Changing an antibody Fv against a DsrE/DsrF-like protein

The target is a DsrE/DsrF-like family protein from Sulfobacillus thermosulfidooxidans: MRSALIVLSRFTSEPYSVRGILHMAREMAKHGVNVEVLALSTGIEVFRKNGEYADLFGPLLRELQGLGIRLAACTNAMKTAELTKDDMFPADLYVIGGQEVIARSRYGYQILTF

The starting Fv, numbered sequentially along each chain (H: heavy, L: light, target residues unprefixed): VH: EVQLVESGGGLVQPGKSLKLSCEASGFTFSRYWMHWVRQAPGRGLESVAYIRSKEEYKKYADAVKGRFTVSRDNAKNLLFLQMNILKSEDTAMYYCARGASSLDYWGQGTMVTVSS VL: DIQMTQSPSSLPASLGDRVTINCQASQDILSYVNWYQQKPGKAPKLLIYYADSLADGVPSRFSGSGSGRDSSFTISSLESEDIGSYYCQQSFTELFTFGPGTKLEIK

Folding the sequences together gives this model.
Amino acid sequence: MRSALIVLSRFTSEPYSVRGILHMAREMAKHGVNVEVLALSTGIEVFRKNGEYADLFGPLLRELQGLGIRLAACTNAMKTAELTKDDMFPADLYVIGGQEVIARSRYGYQILTF
Amino acid sequence: EVQLVESGGGLVQPGKSLKLSCEASGFTFSRYWMHWVRQAPGRGLESVAYIRSKEEYKKYADAVKGRFTVSRDNAKNLLFLQMNILKSEDTAMYYCARGASSLDYWGQGTMVTVSS
Amino acid sequence: DIQMTQSPSSLPASLGDRVTINCQASQDILSYVNWYQQKPGKAPKLLIYYADSLADGVPSRFSGSGSGRDSSFTISSLESEDIGSYYCQQSFTELFTFGPGTKLEIK
């Protein structure tokens, strides 16, 4: 596997499952995989800056960026959740999620949906 | 400004009950996980209990399981610790603190002394 | 439960010294370690979170590092206001556990 798009498509009351997926992304990048993490749908809540989950995910998201992992936020998901960029952990990309999935698939990324 | 204020400590006899409160202000209490941490005189810090934003998600240290109950009232910004069947080893300063992955704000504590 | 240990338990040091406190977990906790300072008669204060991140308002002379089972906390140049006890704490599991503490004293 050379490149992977990890899609966070839902958010649940199980934040440690989400933490596990982000640690998988971390391990993939440490082994030379080109990784992007895309938050869409309710998965956009993983990138929310303040509140219940911020201190659980924020430091890990910063570490992932430091490893060269791109964080992408779906702009339609942000709109539905009534989130502005000021409400968010600073993502590297703000995209239409479906278009991003198509683009990465065409460049040979493996798409891993969660 | 974030503030956490504990109350309800005091001197109690072994086997009796006591209920601690923590009043939160300066943040959206209902979206934060909350913790009770205790410290016996001259000793280190020990987690007692935690509760997520929803009351049904809670955990207890083994030493207090079955005796202590953590709860919260999100409408009133209150965190509680009901302590039943108190033992001398429960003597400690009890702190409330907030956070899911780190405890970034603590109260000043309320002292519980369990003595005959 | 994850057990946390600290060394040393007591640390006499002179002003200006570089001070290092070590912490070890009973299992791999990745970078989920925090450090707290407690001055006599006061509540604990968060200094370092997620192994190496400085909490807001904490002076830059404080730093941390670690991954896996081992972590450390450093004061680059000891000041008199740094007297107190220091605790590591794992946040890998839902119920946190603390190390036994290190008492830092000026000699």

All structures and effects on binding described here come from computational prediction, and none from laboratory measurement.

The first trial, H:Ser102Arg in CDR-H3, is predicted to bind better. The serine hydrogen-bonds to Asp55 through its main chain, whereas the arginine lies against Asp55 and bonds to that residue's backbone with its side chain. Neighbouring H:Ser101 gains a bond to the same backbone. A positive charge suits this acidic spot, but no salt bridge appears, so the benefit probably comes from reach and packing. This design becomes the parent.

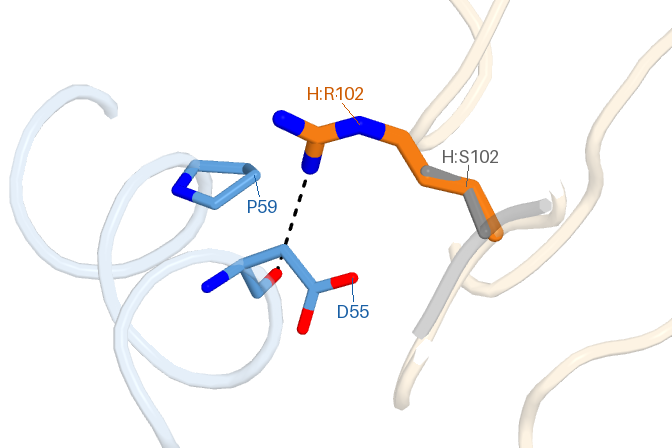
H:Ser102Arg beside Asp55 and Pro59, with the old side chain in gray, the new one in orange and target residues in blue. Here and below, any dashes link polar atoms that lie close in one sampled model; the text follows the consensus of the predictions, so the two can differ.

L:Tyr32His, in CDR-L1, is expected to be a much weaker binder than the parent. The tyrosine rests against Arg19 and His23 and hydrogen-bonds to His23. Histidine is also aromatic but is shorter and more polar, and may be unable to do both jobs. The variant cannot be placed reliably on the target, and the tyrosine stays.

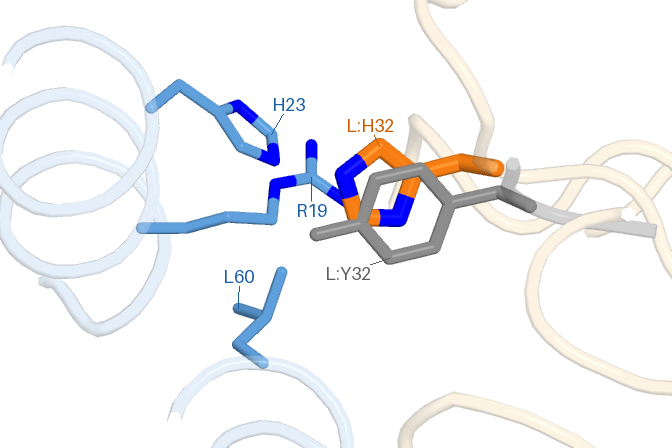
L:Tyr32His with the target's Arg19, His23 and Leu60.

In CDR-H2, H:Arg52Val is predicted to bind worse. The parent's arginine only grazes Ser13, Pro15 and Tyr16, and valine makes no consistent contact at all. Although new main-chain bonds form elsewhere, packing is lost between H:Trp33 and Tyr53, H:Ser53 and Glu52, and L:Phe92 and Arg19. The arginine, which is kept, may help seat the surrounding loops.

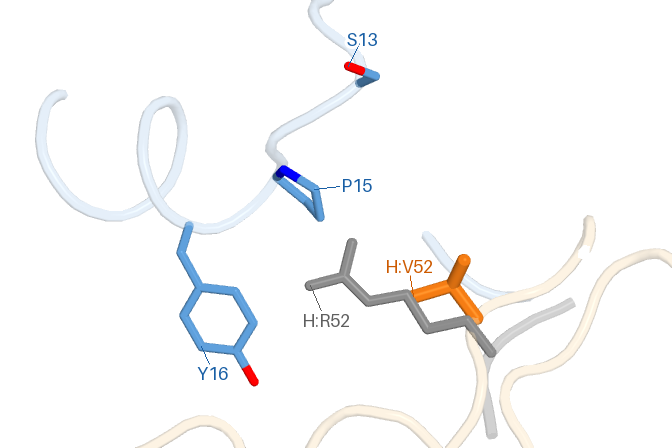
H:Arg52Val near Ser13, Pro15 and Tyr16 of the target.

H:Arg102Thr is expected to hurt binding. Threonine returns to the main-chain bond with Asp55 that serine made, giving up the arginine's packing and side-chain bond, and H:Ser101 loses its added bond too. Both small hydroxyl residues thus fall short here, which supports the idea that reach matters. Arginine remains.

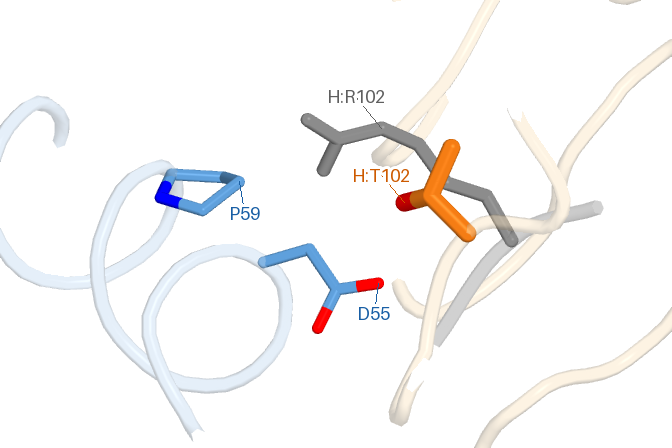
H:Arg102Thr alongside the target's Asp55 and Pro59.

The framework change L:Tyr49Glu leaves predicted binding about the same. The tyrosine packs against Pro59, which glutamate merely brushes. H:Arg102 gains a salt bridge to Asp55, while it and H:Ser101 lose their bonds to that residue's backbone and L:Tyr50 stops packing against Glu63. Gains and losses may cancel, or the ring may simply contribute little. The parent is unchanged.

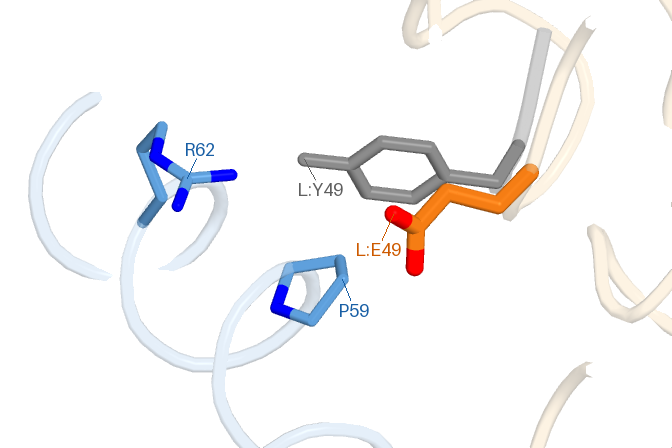
L:Tyr49Glu with Pro59 and Arg62 of the target.

With H:Ser53Asp, in CDR-H2, the Fv is predicted to bind far worse. The serine sits against Glu52 and hydrogen-bonds to it. Aspartate would replace a hydrogen-bond donor with a negative charge facing another carboxylate, so repulsion is a likely cause, though the variant yields no dependable complex to inspect. The change is dropped.

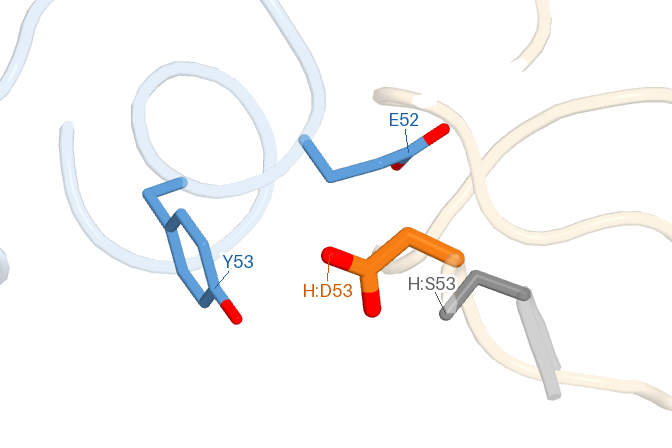
H:Ser53Asp next to the target's Glu52 and Tyr53.

H:Ser101Lys, in CDR-H3, is expected to hurt a great deal. The serine nestles against Asp55 and Leu56, bonding to Asp55 through both its main chain and its hydroxyl. With lysine, the binding mode becomes uncertain. Its charge might seem to suit this acidic stretch, but the site probably has no room for so long a side chain. Serine is retained.

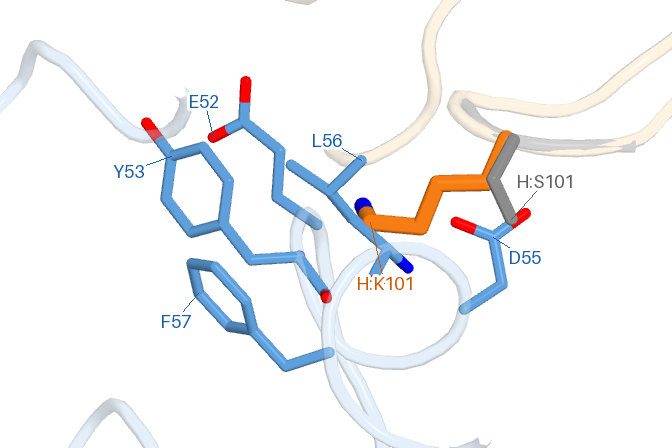
H:Ser101Lys laid onto the parent's pose, among the target's Glu52, Tyr53, Asp55, Leu56 and Phe57.

H:Arg52Tyr is expected to give a much weaker binder. Like the arginine, the ring only skims Ser13, Pro15 and Tyr16, adding a light touch on Tyr53, while L:Phe92 loses its packing against Arg19. These small differences do not explain so large a drop. Since valine also falls short, arginine's flexibility or charge may matter more than bulk, and it stays.

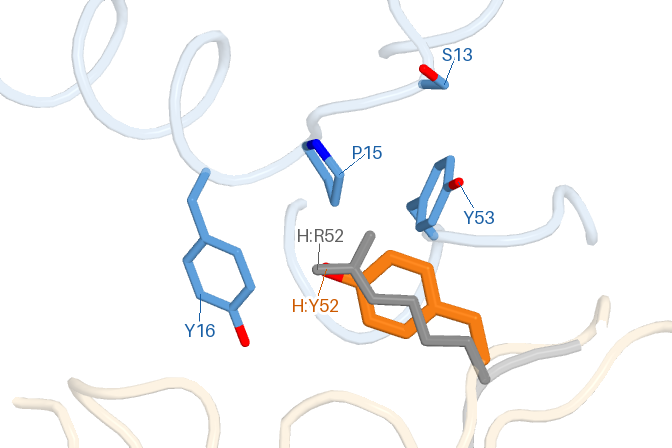
H:Arg52Tyr with the target's Ser13, Pro15, Tyr16 and Tyr53.

Back in CDR-H3, H:Ala100Val is predicted to bind worse. Alanine's main chain bonds to Asp55, whereas valine loses that bond and makes only glancing contact with Glu52, Asp55 and Leu56. H:Ser101 loses its bonds to Asp55 too, and H:Ser53 its packing against Glu52. A salt bridge from H:Arg102 to Asp55 and new contacts from L:Tyr32 to Leu56 do not compensate. The extra bulk seems to nudge the loop out of position, and the change is set aside.

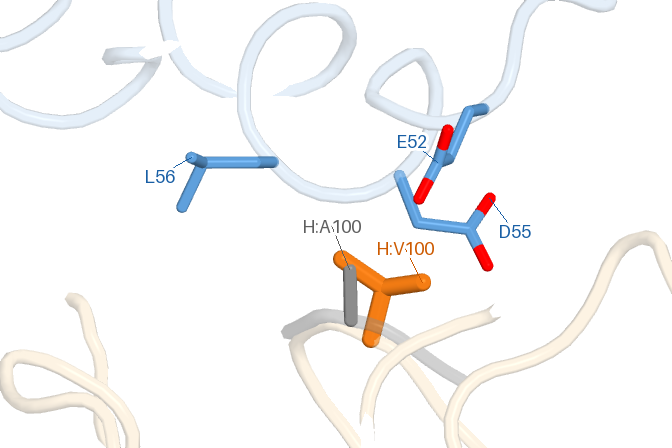
H:Ala100Val facing Glu52, Asp55 and Leu56 of the target.

L:Phe92Tyr, in CDR-L3, is expected to help binding. Both residues bond to Arg19 through the main chain, and in this model the tyrosine actually loses the phenylalanine's packing against it. The added hydroxyl finds no target partner, so the contacts leave the gain unexplained. The change joins H:Ser102Arg in the new parent.

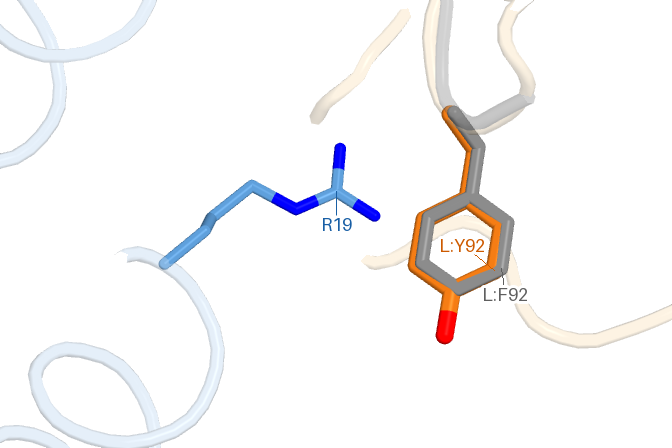
L:Phe92Tyr beside the target's Arg19.

H:Ala100Phe is predicted to bind much worse than this parent. The ring packs against Glu52, displacing H:Trp33 from that contact, and positions 100 and 101 both lose their main-chain bonds to Asp55. H:Arg52 leaves Pro15, and H:Asp104 comes unfavorably close to Asp55. Salt bridges form from H:Arg52 to Glu14 and from H:Arg102 to Asp55, but crowding appears to outweigh them. The parent keeps its alanine.

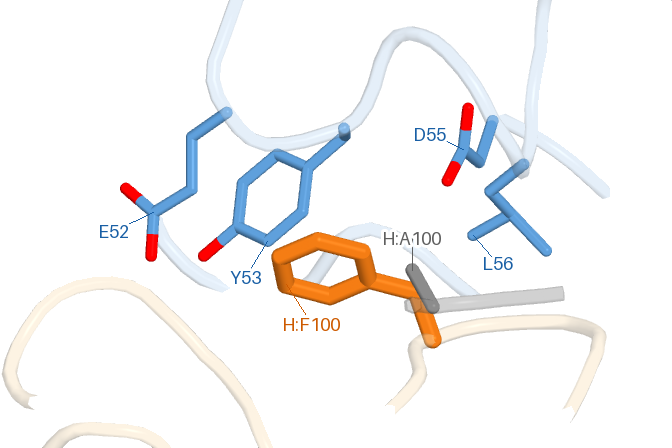
H:Ala100Phe with the target's Glu52, Tyr53, Asp55 and Leu56.

The pair H:Trp33Ala + H:Ala100Phe is expected to be a stronger binder. In the parent, the CDR-H1 tryptophan covers Pro15, Tyr16, Glu52 and Tyr53 and hydrogen-bonds to Glu52. Alanine leaves only a faint contact with Glu52, and H:Phe100 now packs against Pro15, Tyr16, Tyr53 and Leu56 while keeping the main-chain bond to Asp55. H:Arg52 gains bonds to Tyr53 and the Ser13 backbone, and L:Tyr32 reaches Leu56, though H:Ser101 loses its bond to the Asp55 backbone.

The same phenylalanine is predicted to hurt with the tryptophan present, so the two rings probably compete for one space. Removing the tryptophan apparently lets CDR-H3 cover that hydrophobic patch without pulling away from Asp55. H:Trp33Ala is not tested alone, so the gain belongs to the pair, and both are carried forward.

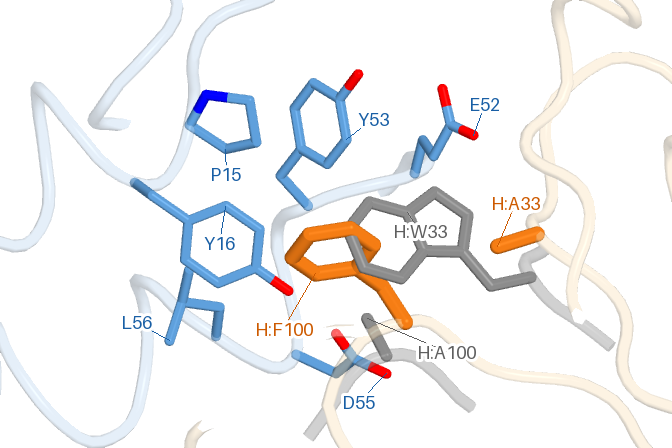
H:Trp33Ala + H:Ala100Phe with Pro15, Tyr16, Glu52, Tyr53, Asp55 and Leu56 of the target.

H:Ser53Gln + L:Glu94Ser is predicted to bind far worse than the new parent. H:Ser53 bonds to Glu52 through both main chain and side chain, and L:Glu94, in CDR-L3, lies against Tyr16. The variant has no trustworthy docked arrangement. Glutamine may be too long for the serine's place, or serine too short to cover Tyr16, but the effects cannot be separated. Neither change is kept.

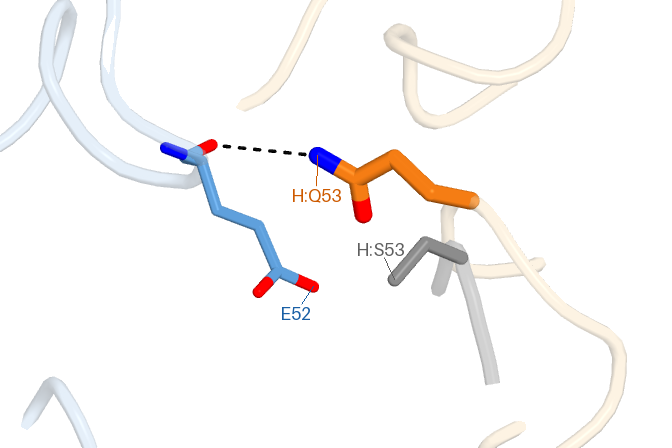
The H:Ser53Gln change of the pair, beside the target's Glu52.

H:Ser53Glu + H:Phe100Ala is expected to be a far weaker binder. It puts an acid where serine bonds to Glu52 and removes the ring covering Pro15, Tyr16, Tyr53 and Leu56, with no tryptophan left to take over. The prediction settles on no clear complex. Charge repulsion or the vacated patch could each be responsible, and the parent stands.

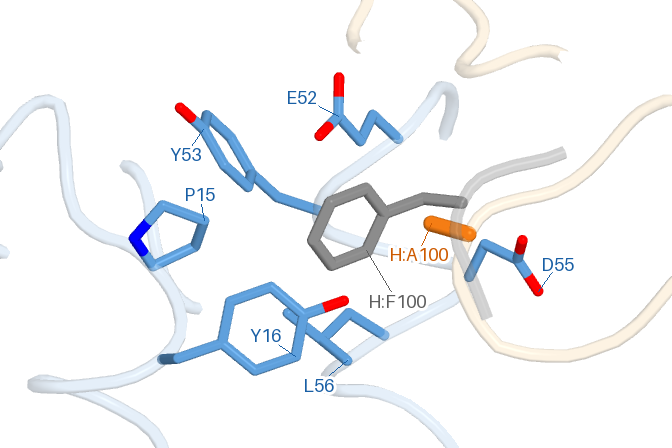
The H:Phe100Ala change of the pair, with the target's Pro15, Tyr16, Glu52, Tyr53, Asp55 and Leu56.

L:Glu94Asp is expected neither to help nor to hurt appreciably. The shorter acid keeps the packing against Tyr16 and adds hydrogen bonds to it from both main chain and side chain. Those bonds bring no clear advantage, perhaps because they only replace bonds to water, and glutamate stays.

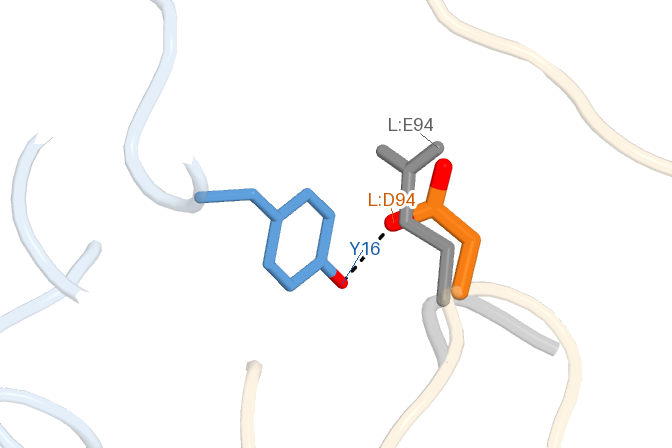
L:Glu94Asp against the target's Tyr16.

The best design overall carries H:Trp33Ala + H:Ala100Phe + H:Ser102Arg + L:Phe92Tyr. It is predicted to bind far better than the starting Fv, with a confidently modelled interface: VH: EVQLVESGGGLVQPGKSLKLSCEASGFTFSRYAMHWVRQAPGRGLESVAYIRSKEEYKKYADAVKGRFTVSRDNAKNLLFLQMNILKSEDTAMYYCARGFSRLDYWGQGTMVTVSS VL: DIQMTQSPSSLPASLGDRVTINCQASQDILSYVNWYQQKPGKAPKLLIYYADSLADGVPSRFSGSGSGRDSSFTISSLESEDIGSYYCQQSYTELFTFGPGTKLEIK

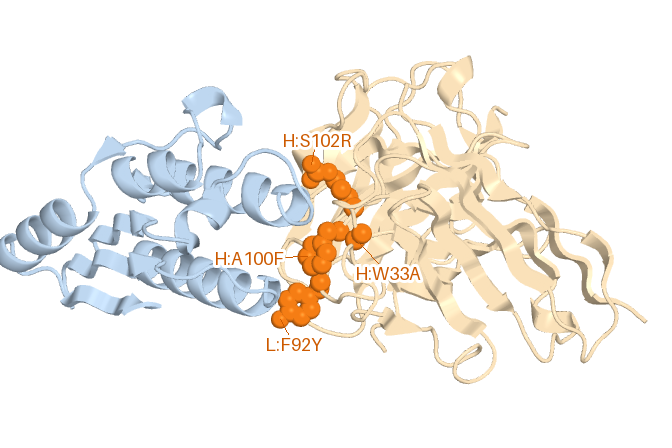
The whole final complex, with the target in pale blue, the Fv in pale orange and side chains that differ from the start as orange spheres.

For this target, the predictions favor a single aromatic ring on the patch formed by Pro15, Tyr16, Tyr53 and Leu56, best supplied by H:Phe100 with alanine at H:33 to make room. They also favor CDR-H3 held close to Asp55, with main-chain bonds from positions 100 and 101, a small serine at H:101 and a long arginine at H:102. In CDR-H2, the preferred residues are H:Arg52, reaching Ser13, Pro15 and Tyr53, and the small donor H:Ser53 at Glu52.

On the light chain, the predictions favor tyrosine at L:32, against Arg19, His23 and Leu56, and at L:92, which bonds to and packs against Arg19 in the final model. L:49 tolerates glutamate, and L:94 accepts either acid. H:Tyr57 at Ser13, L:Leu30 at His23, L:Tyr50 at Pro59, Leu60 and Glu63, and L:Ser53 at Arg62 complete the interface, but their preferences are untested.

The predictions argue against an acid facing Glu52, lysine at H:101, histidine at L:32, valine or tyrosine at H:52, and added bulk at H:100 while H:Trp33 remains. A new salt bridge to Asp55 never comes with a predicted gain here, and each time hydrogen bonds between CDR-H3 and that residue are lost, so a close fit appears to matter more than pairing charges.